User: What is the target?

Reply: It is an Activator of Hsp90 ATPase homologue 1/2-like C-terminal domain-containing protein from the Terrabacteria group. The site spans a helical surface and neighbouring strands and loops.

User: Here is the target: MAFPDRIERTVEIAHPPAKVWAALTTAEGLSAWFGNEAGIDLRPGGSAWMKWEGGHTADMRVERVEEPTVFGFTWRMAELPEDDPRRTYVEFTLEPVSTGTRLTVVETGFAQLTDEVHRKEYDGHTEGWARELGELVDHLDAAA

The starting binder is a nanobody: EVQLVESGGGLVQAGGSLRLSCVASGITSRLNEMAWYRQPPGNERDWVATIGFMFTDYADSVKGRFTVSRDNAKNTLYLQMNSLEPEDTATYYCWDSKRKIWGQGTLVTVSS

In silico complex, binder last:
Amino acid sequence: MAFPDRIERTVEIAHPPAKVWAALTTAEGLSAWFGNEAGIDLRPGGSAWMKWEGGHTADMRVERVEEPTVFGFTWRMAELPEDDPRRTYVEFTLEPVSTGTRLTVVETGFAQLTDEVHRKEYDGHTEGWARELGELVDHLDAAA
Amino acid sequence: EVQLVESGGGLVQAGGSLRLSCVASGITSRLNEMAWYRQPPGNERDWVATIGFMFTDYADSVKGRFTVSRDNAKNTLYLQMNSLEPEDTATYYCWDSKRKIWGQGTLVTVSS
Repeated sequence: MAFPDRIERTVEIAHPPAKVWAALTTAEGLSAWFGNEAGIDLRPGGSAWMKWEGGHTADMRVERVEEPTVFGFTWRMAELPEDDPRRTYVEFTLEPVSTGTRLTVVETGFAQLTDEVHRKEYDGHTEGWARELGELVDHLDAAA
Repeated sequence: EVQLVESGGGLVQAGGSLRLSCVASGITSRLNEMAWYRQPPGNERDWVATIGFMFTDYADSVKGRFTVSRDNAKNTLYLQMNSLEPEDTATYYCWDSKRKIWGQGTLVTVSS
């Protein structure tokens, strides 16, 4: 039986695409809602990273940059060994709408994982995107 | 307004266990990434554990003995502390790093 490869979640944000874009693609933006500290070389092939309390890190590779509508990156999942080459791909799409921005996140590549790791990572990222997009909205609303 | 309230601290013998709770109130949204810190008497506040997007991480001094978890339905963060040592004596705080909110703290005393 095939396991789910894809997570998709859409939120509507009462802020213009340029503001949402900055929150997703700058060190200042990413460190406000996603990590505690962040860095990003915003170009295809560029490196990005985030850090959390206690020094936990996520290392990312920027894959797509189509300002202000598409931002994509790959990253390693936290439960995999450090030297594991497997990555998922995350893509944000920003659509201008009359009330602001419709933001869609898609993460793909979970089918590369074995059954137990697949379920743990897939379920964790499904709940995690719901939480992180909520943090993004709260950040943007507070900054307005 | 979000508030964090820790509980579950107390006096315990070395080798014992305690479970701390941190309840978030004043907001209907879910907990996201949260951390535990502790402040030993007369010392600075030290990081203990973080639970985030899809990871947990621990200070070296507590790995294998402490487990962080959460119950999203109750907006509650937990710290299970096993094999306690006198050096674990501290006031324990939960921390929401995005909102910059500390809890009030709960005292854990481990006697030898």

Reply: Numbering runs sequentially along each chain, without an antibody scheme. Every structure and binding outcome here is computed rather than measured.

User: Binder Ser97, in CDR3, rests against target Glu53. What consequence does Ser97 to Thr have for binding?

Reply: Essentially none is predicted. Threonine also meets Glu53, so its extra methyl apparently adds little. The starting design remains the template, the best design so far.

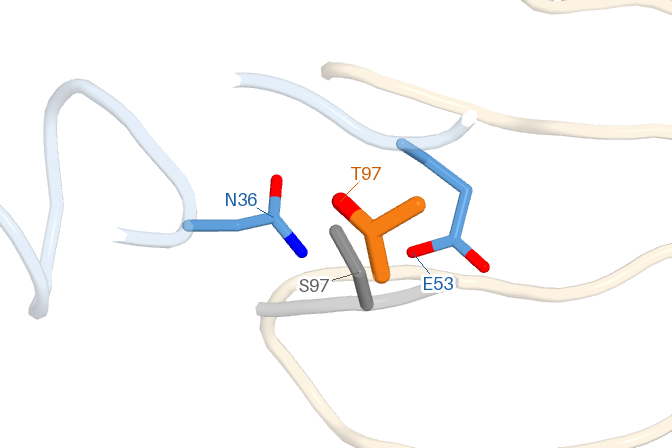
Binder Ser97 to Thr, with the old side chain gray, the new one orange, and target Asn36 and Glu53 blue. Each close-up shows one of several predicted models, with close polar atoms joined by dashes; a bond that most other predictions lack is treated as absent in the text.

User: Binder Glu33, in CDR1, touches target Trp52. What's the verdict on Glu33 to Asn?

Reply: Favourable: predicted binding improves greatly, making this the template. Asparagine keeps the contact and adds a hydrogen bond to Trp52. A neutral amide probably also suits the neighbourhood of target Glu132 better than another acid does.

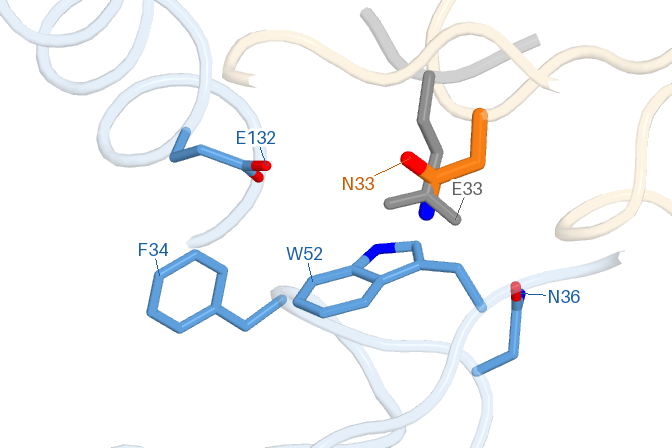
Binder Glu33 to Asn, with target Phe34, Asn36, Trp52 and Glu132.

User: Binder Phe55, in CDR2, lies against target Trp52 and His56. Say whether Phe55 to Tyr raises binding.

Reply: It doesn't; it lowers predicted binding sharply. Tyrosine touches the same residues, so the contacts don't explain the loss. Its hydroxyl may be costly to bury.

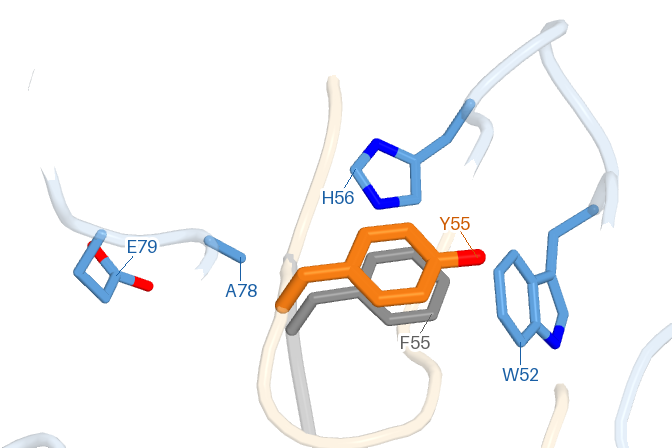
Binder Phe55 to Tyr, with target Trp52 and His56.

User: In the binder, Leu31 has no steady partner, Asn32 touches target Glu135, and Lys98 meets target Trp33 and hydrogen-bonds to the target backbone at Ala32 and Gly35. Does binding get worse or better with Leu31 to Gln, Asn32 to Ala and Lys98 to Ile together?

Reply: Better, the predictions say, and this becomes the template. Binder Gln31 and Ala32 hydrogen-bond through their backbones to target Arg131 and Glu135 respectively. The alanine also nestles against both and target Glu132, while binder Ile98 meets target Trp33 and Gly35. CDR1 may fit the helix more closely, but no single substitution can be credited.

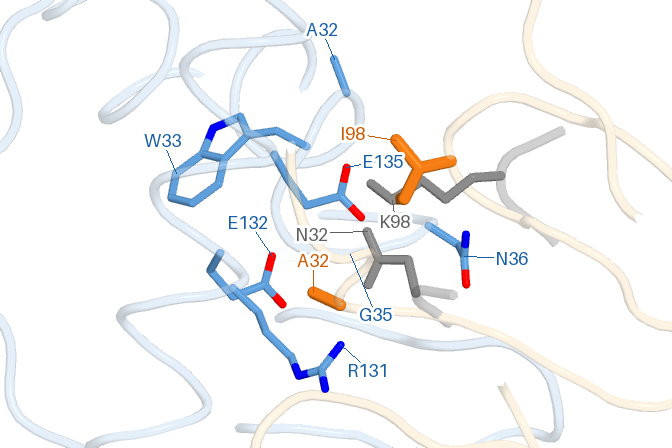
Binder Lys98 to Ile and Asn32 to Ala, with target Trp33, Gly35, Arg131 and Glu135.

User: Binder Phe53 sits among target Phe34, Trp75, His125, Gly128, Trp129 and Glu132. Binder Phe55 meets target Trp52 and His56, and binder Ser97 now hydrogen-bonds to target Asn36. Does combining Phe53 to Leu, Phe55 to Tyr and Ser97 to Gly enhance affinity over the template?

Reply: No, predicted affinity is greatly diminished. No reliable binding arrangement emerges, so there are no contacts to interpret. The tyrosine, harmful alone, probably contributes.

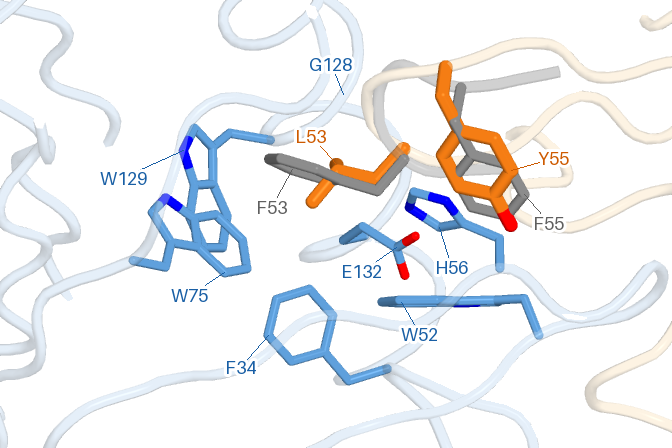
Binder Phe53 to Leu and Phe55 to Tyr, with target Trp52, His56, Trp75 and Trp129.

User: Binder Asp57, in CDR2, grazes target Gly54 and His56. Is Asp57 to Tyr predicted to improve on the template?

Reply: No, it is a predicted step backward. Tyrosine covers target Gly54, Gly55 and His56, but binder Tyr37 loses its packing against target Glu53. The bulky ring may nudge the binder out of position.

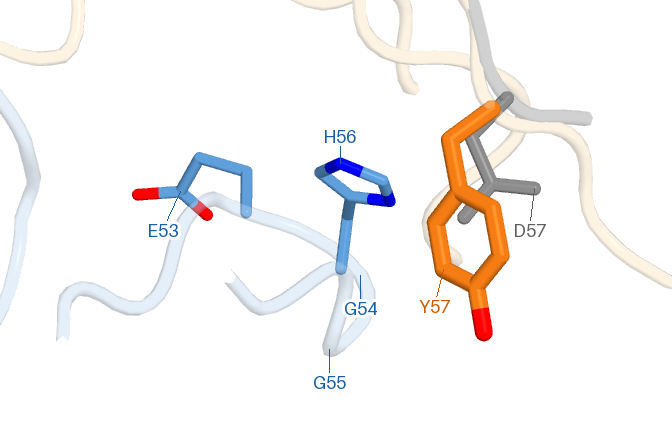
Binder Asp57 to Tyr, with target Gly54, Gly55 and His56.

User: Binder Arg30, in CDR1, forms a salt bridge with target Glu127 and lies against the like-charged target Arg131. What consequence does Arg30 to Glu have?

Reply: Predicted binding becomes weaker. Glutamate still touches Arg131, but the salt bridge goes, as does binder Gln31's backbone hydrogen bond. These losses seem to outweigh any relief from repulsion.

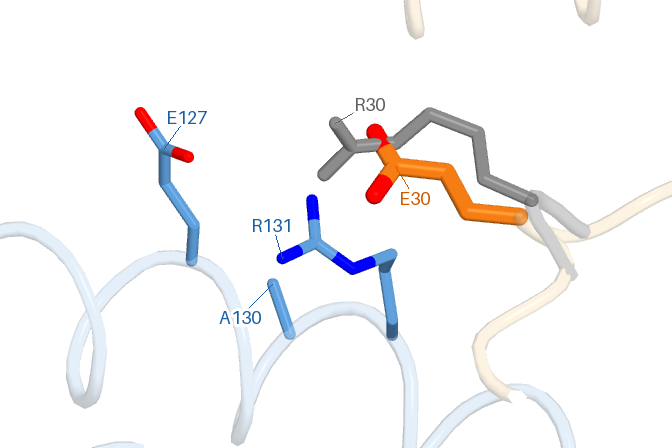
Binder Arg30 to Glu, with target Glu127, Ala130 and Arg131.

User: Binder Met54, in CDR2, touches target Lys120, Gly124 and His125. What's the verdict on Met54 to Thr?

Reply: Neutral. Modelled binding is about the same, and the template stays. Threonine keeps Gly124 and His125, suggesting that reaching Lys120 is unnecessary.

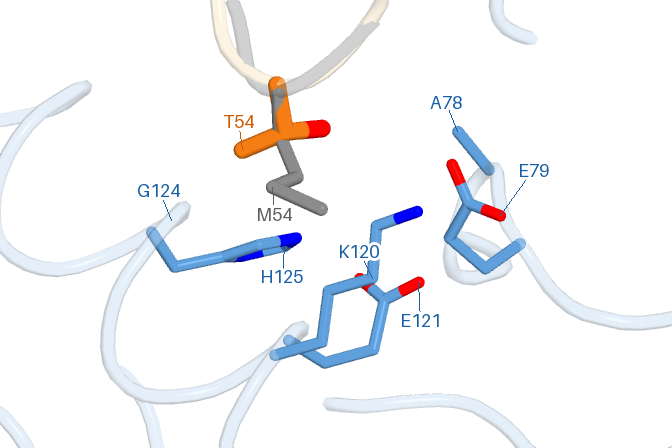
Binder Met54 to Thr, with target Lys120, Gly124 and His125.

User: Binder Thr50, in CDR2, touches target Glu53 and hydrogen-bonds to its backbone. Say whether Thr50 to Pro raises binding.

Reply: It doesn't; predicted binding falls steeply, and the binder cannot be placed with confidence. Proline lacks both the hydroxyl and the backbone NH, so it probably removes that bond and distorts the binder's strand.

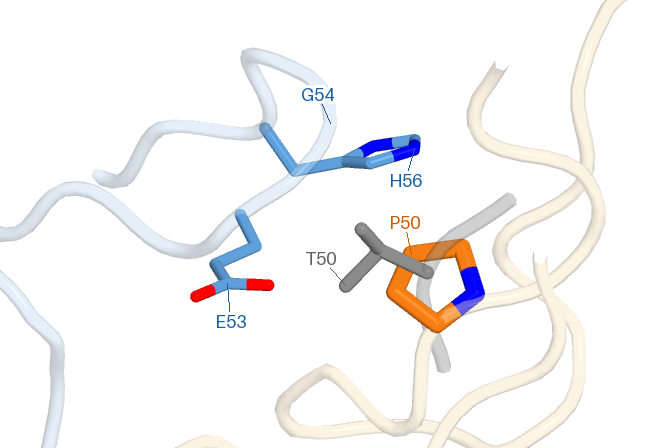
Binder Thr50 to Pro, with target Glu53, Gly54 and His56.

User: Binder Ala32 meets target Arg131, Glu132 and Glu135. Binder Phe55 lies on target Trp52 and His56, and binder Asp57 skims target Gly54 and His56. Is binding worse or better with Ala32 to Pro, Phe55 to Glu and Asp57 to Asn?

Reply: Much worse, by prediction, with no dependable model of the complex. Proline cannot donate a backbone hydrogen bond, and glutamate puts charge at an aromatic contact. Either could matter, but this variant doesn't separate the substitutions.

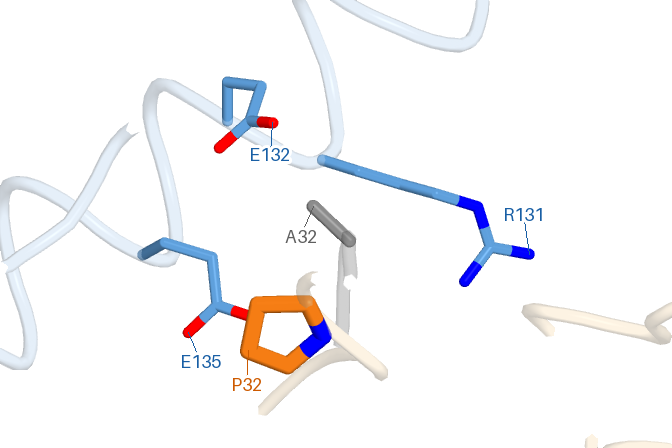
Binder Ala32 to Pro, laid onto the earlier design's pose, with target Arg131, Glu132 and Glu135.

User: Binder Ser29 touches target Gly134 and hydrogen-bonds to target Asp138. Binder Met54 reaches target Lys120, Gly124 and His125, and binder Asp57 brushes target Gly54 and His56. Do Ser29 to Ala, Met54 to Ala and Asp57 to Lys together enhance affinity?

Reply: No, predicted affinity is comparable, so the template stays. Binder Ala29 loses contact, the other alanine keeps target Gly124 and His125, and the lysine lies along target Gly54, Gly55 and His56. Binder Arg30 switches its salt bridge to target Asp138. Gains and losses may cancel.

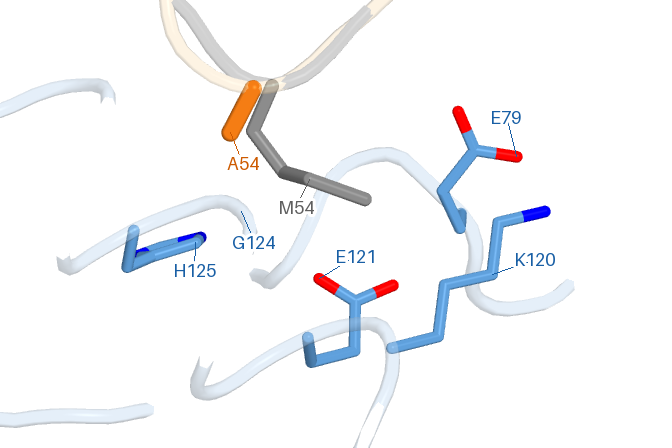
Binder Met54 to Ala, with target Lys120, Gly124 and His125.

User: Binder Ile27, in CDR1, just reaches target Asp138. Is Ile27 to Asn predicted to be an improvement?

Reply: No, the prediction is a step backward. Asparagine finds no steady partner, and the binder loses Arg30's salt bridge and Gln31's backbone hydrogen bond. Isoleucine may help hold the loop in shape.

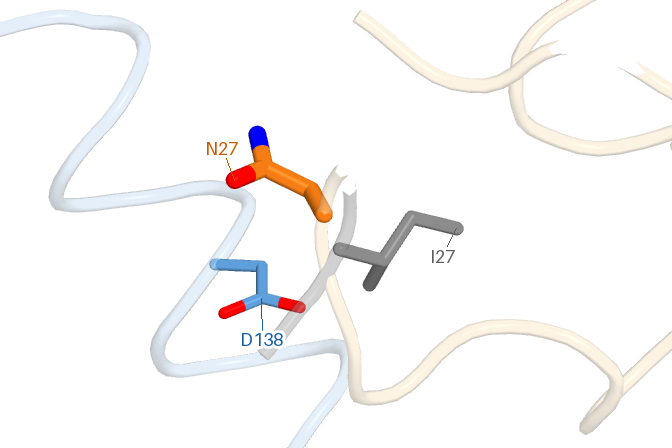
Binder Ile27 to Asn, with target Asp138.

User: Binder Phe53 occupies the pocket around target Phe34, Trp75 and Trp129. What consequence does Phe53 to Met have?

Reply: Practically none; predicted binding is unchanged. Methionine keeps the pocket contacts except Phe34, so a flexible hydrophobic chain can apparently stand in for the ring. The template keeps phenylalanine.

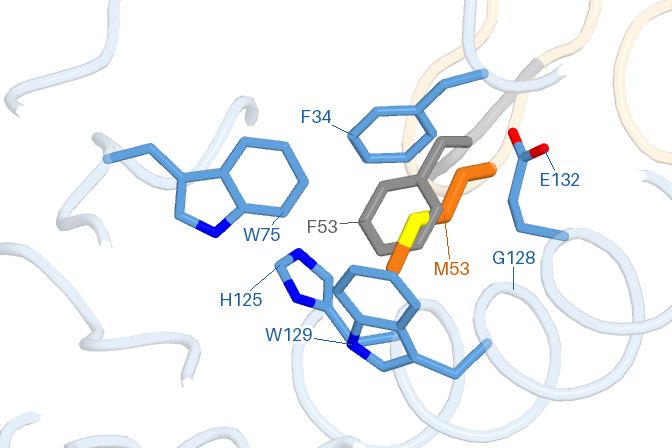
Binder Phe53 to Met, with target Phe34, Trp75, His125 and Trp129.

User: Binder Ser29, in CDR1, contacts target Gly134 and Asp138. What's the verdict on Ser29 to Trp?

Reply: Neutral in the predictions, leaving the template as it is. Tryptophan makes no lasting contact, but binder Arg30 shifts onto target Gly134 and Glu135, perhaps compensating.

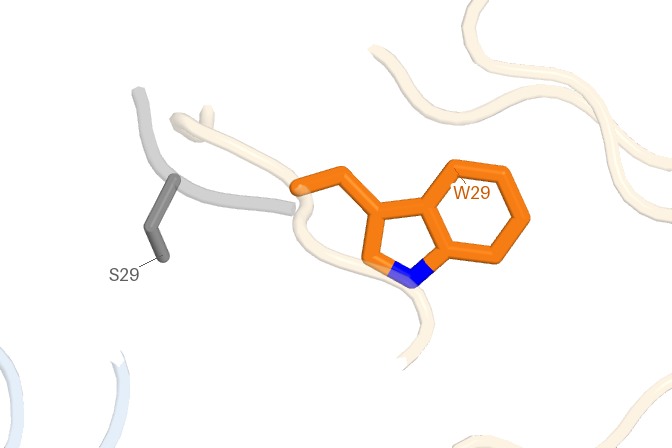
Binder Ser29 to Trp, with the old binder laid onto the new pose and no target residue close enough to draw.

User: Binder Met54 lies against target Lys120, Gly124 and His125. Say whether Met54 to Ala alone raises binding.

Reply: It does, by prediction, and this becomes the template. Alanine keeps Gly124 and His125, as threonine does, so contacts don't explain the gain. A small, unbranched side chain may fit the helix more easily. The accompanying substitutions presumably mask this benefit in the earlier combination.

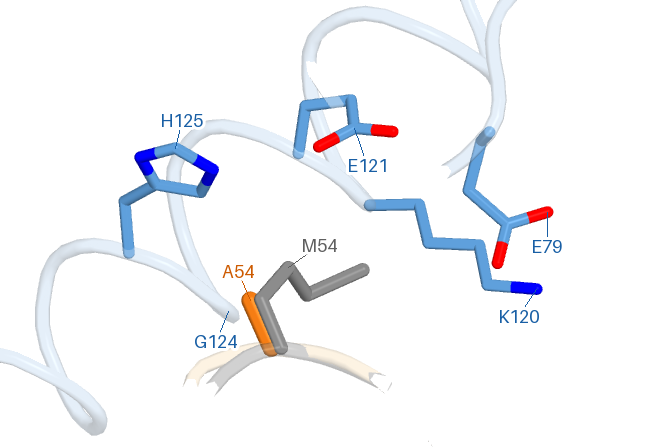
Binder Met54 to Ala, with target Lys120, Glu121, Gly124 and His125.

User: Which design is best overall?

Reply: The one carrying Leu31 to Gln, Asn32 to Ala, Glu33 to Asn, Met54 to Ala and Lys98 to Ile. It is predicted to bind far better than the start, with a confidently modelled interface.

Its sequence is: EVQLVESGGGLVQAGGSLRLSCVASGITSRQANMAWYRQPPGNERDWVATIGFAFTDYADSVKGRFTVSRDNAKNTLYLQMNSLEPEDTATYYCWDSIRKIWGQGTLVTVSS

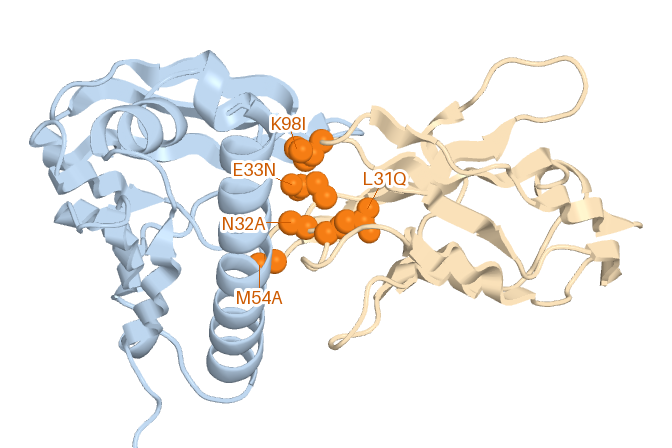
The final complex, with the target pale blue, the binder pale orange and side chains that differ from the start as orange spheres.

User: What does this target want from a binder?

Reply: The predictions most clearly favour a neutral hydrogen-bonding side chain at binder position 33, where asparagine links target Trp52, Glu132 and the Phe34 backbone. In CDR2 they favour phenylalanine or methionine at 53 for the aromatic pocket, alanine at 54 against the helix, and phenylalanine at 55 against target Trp52 and His56.

Binder Gln31, Ala32 and Ile98 are favoured as a group. Binder Tyr37, Thr50 and Trp95 hydrogen-bond to target Glu53, while binder Arg30 and Arg99 pair with the helix's acids, though Tyr37, Trp95 and Arg99 are untested by substitution. Binder position 29 is tolerant, and 97 accepts serine or threonine.

The predictions argue against glutamate at binder position 30 or 33, tyrosine at 55 or 57, proline at 50, and asparagine in place of the hydrophobic Ile27.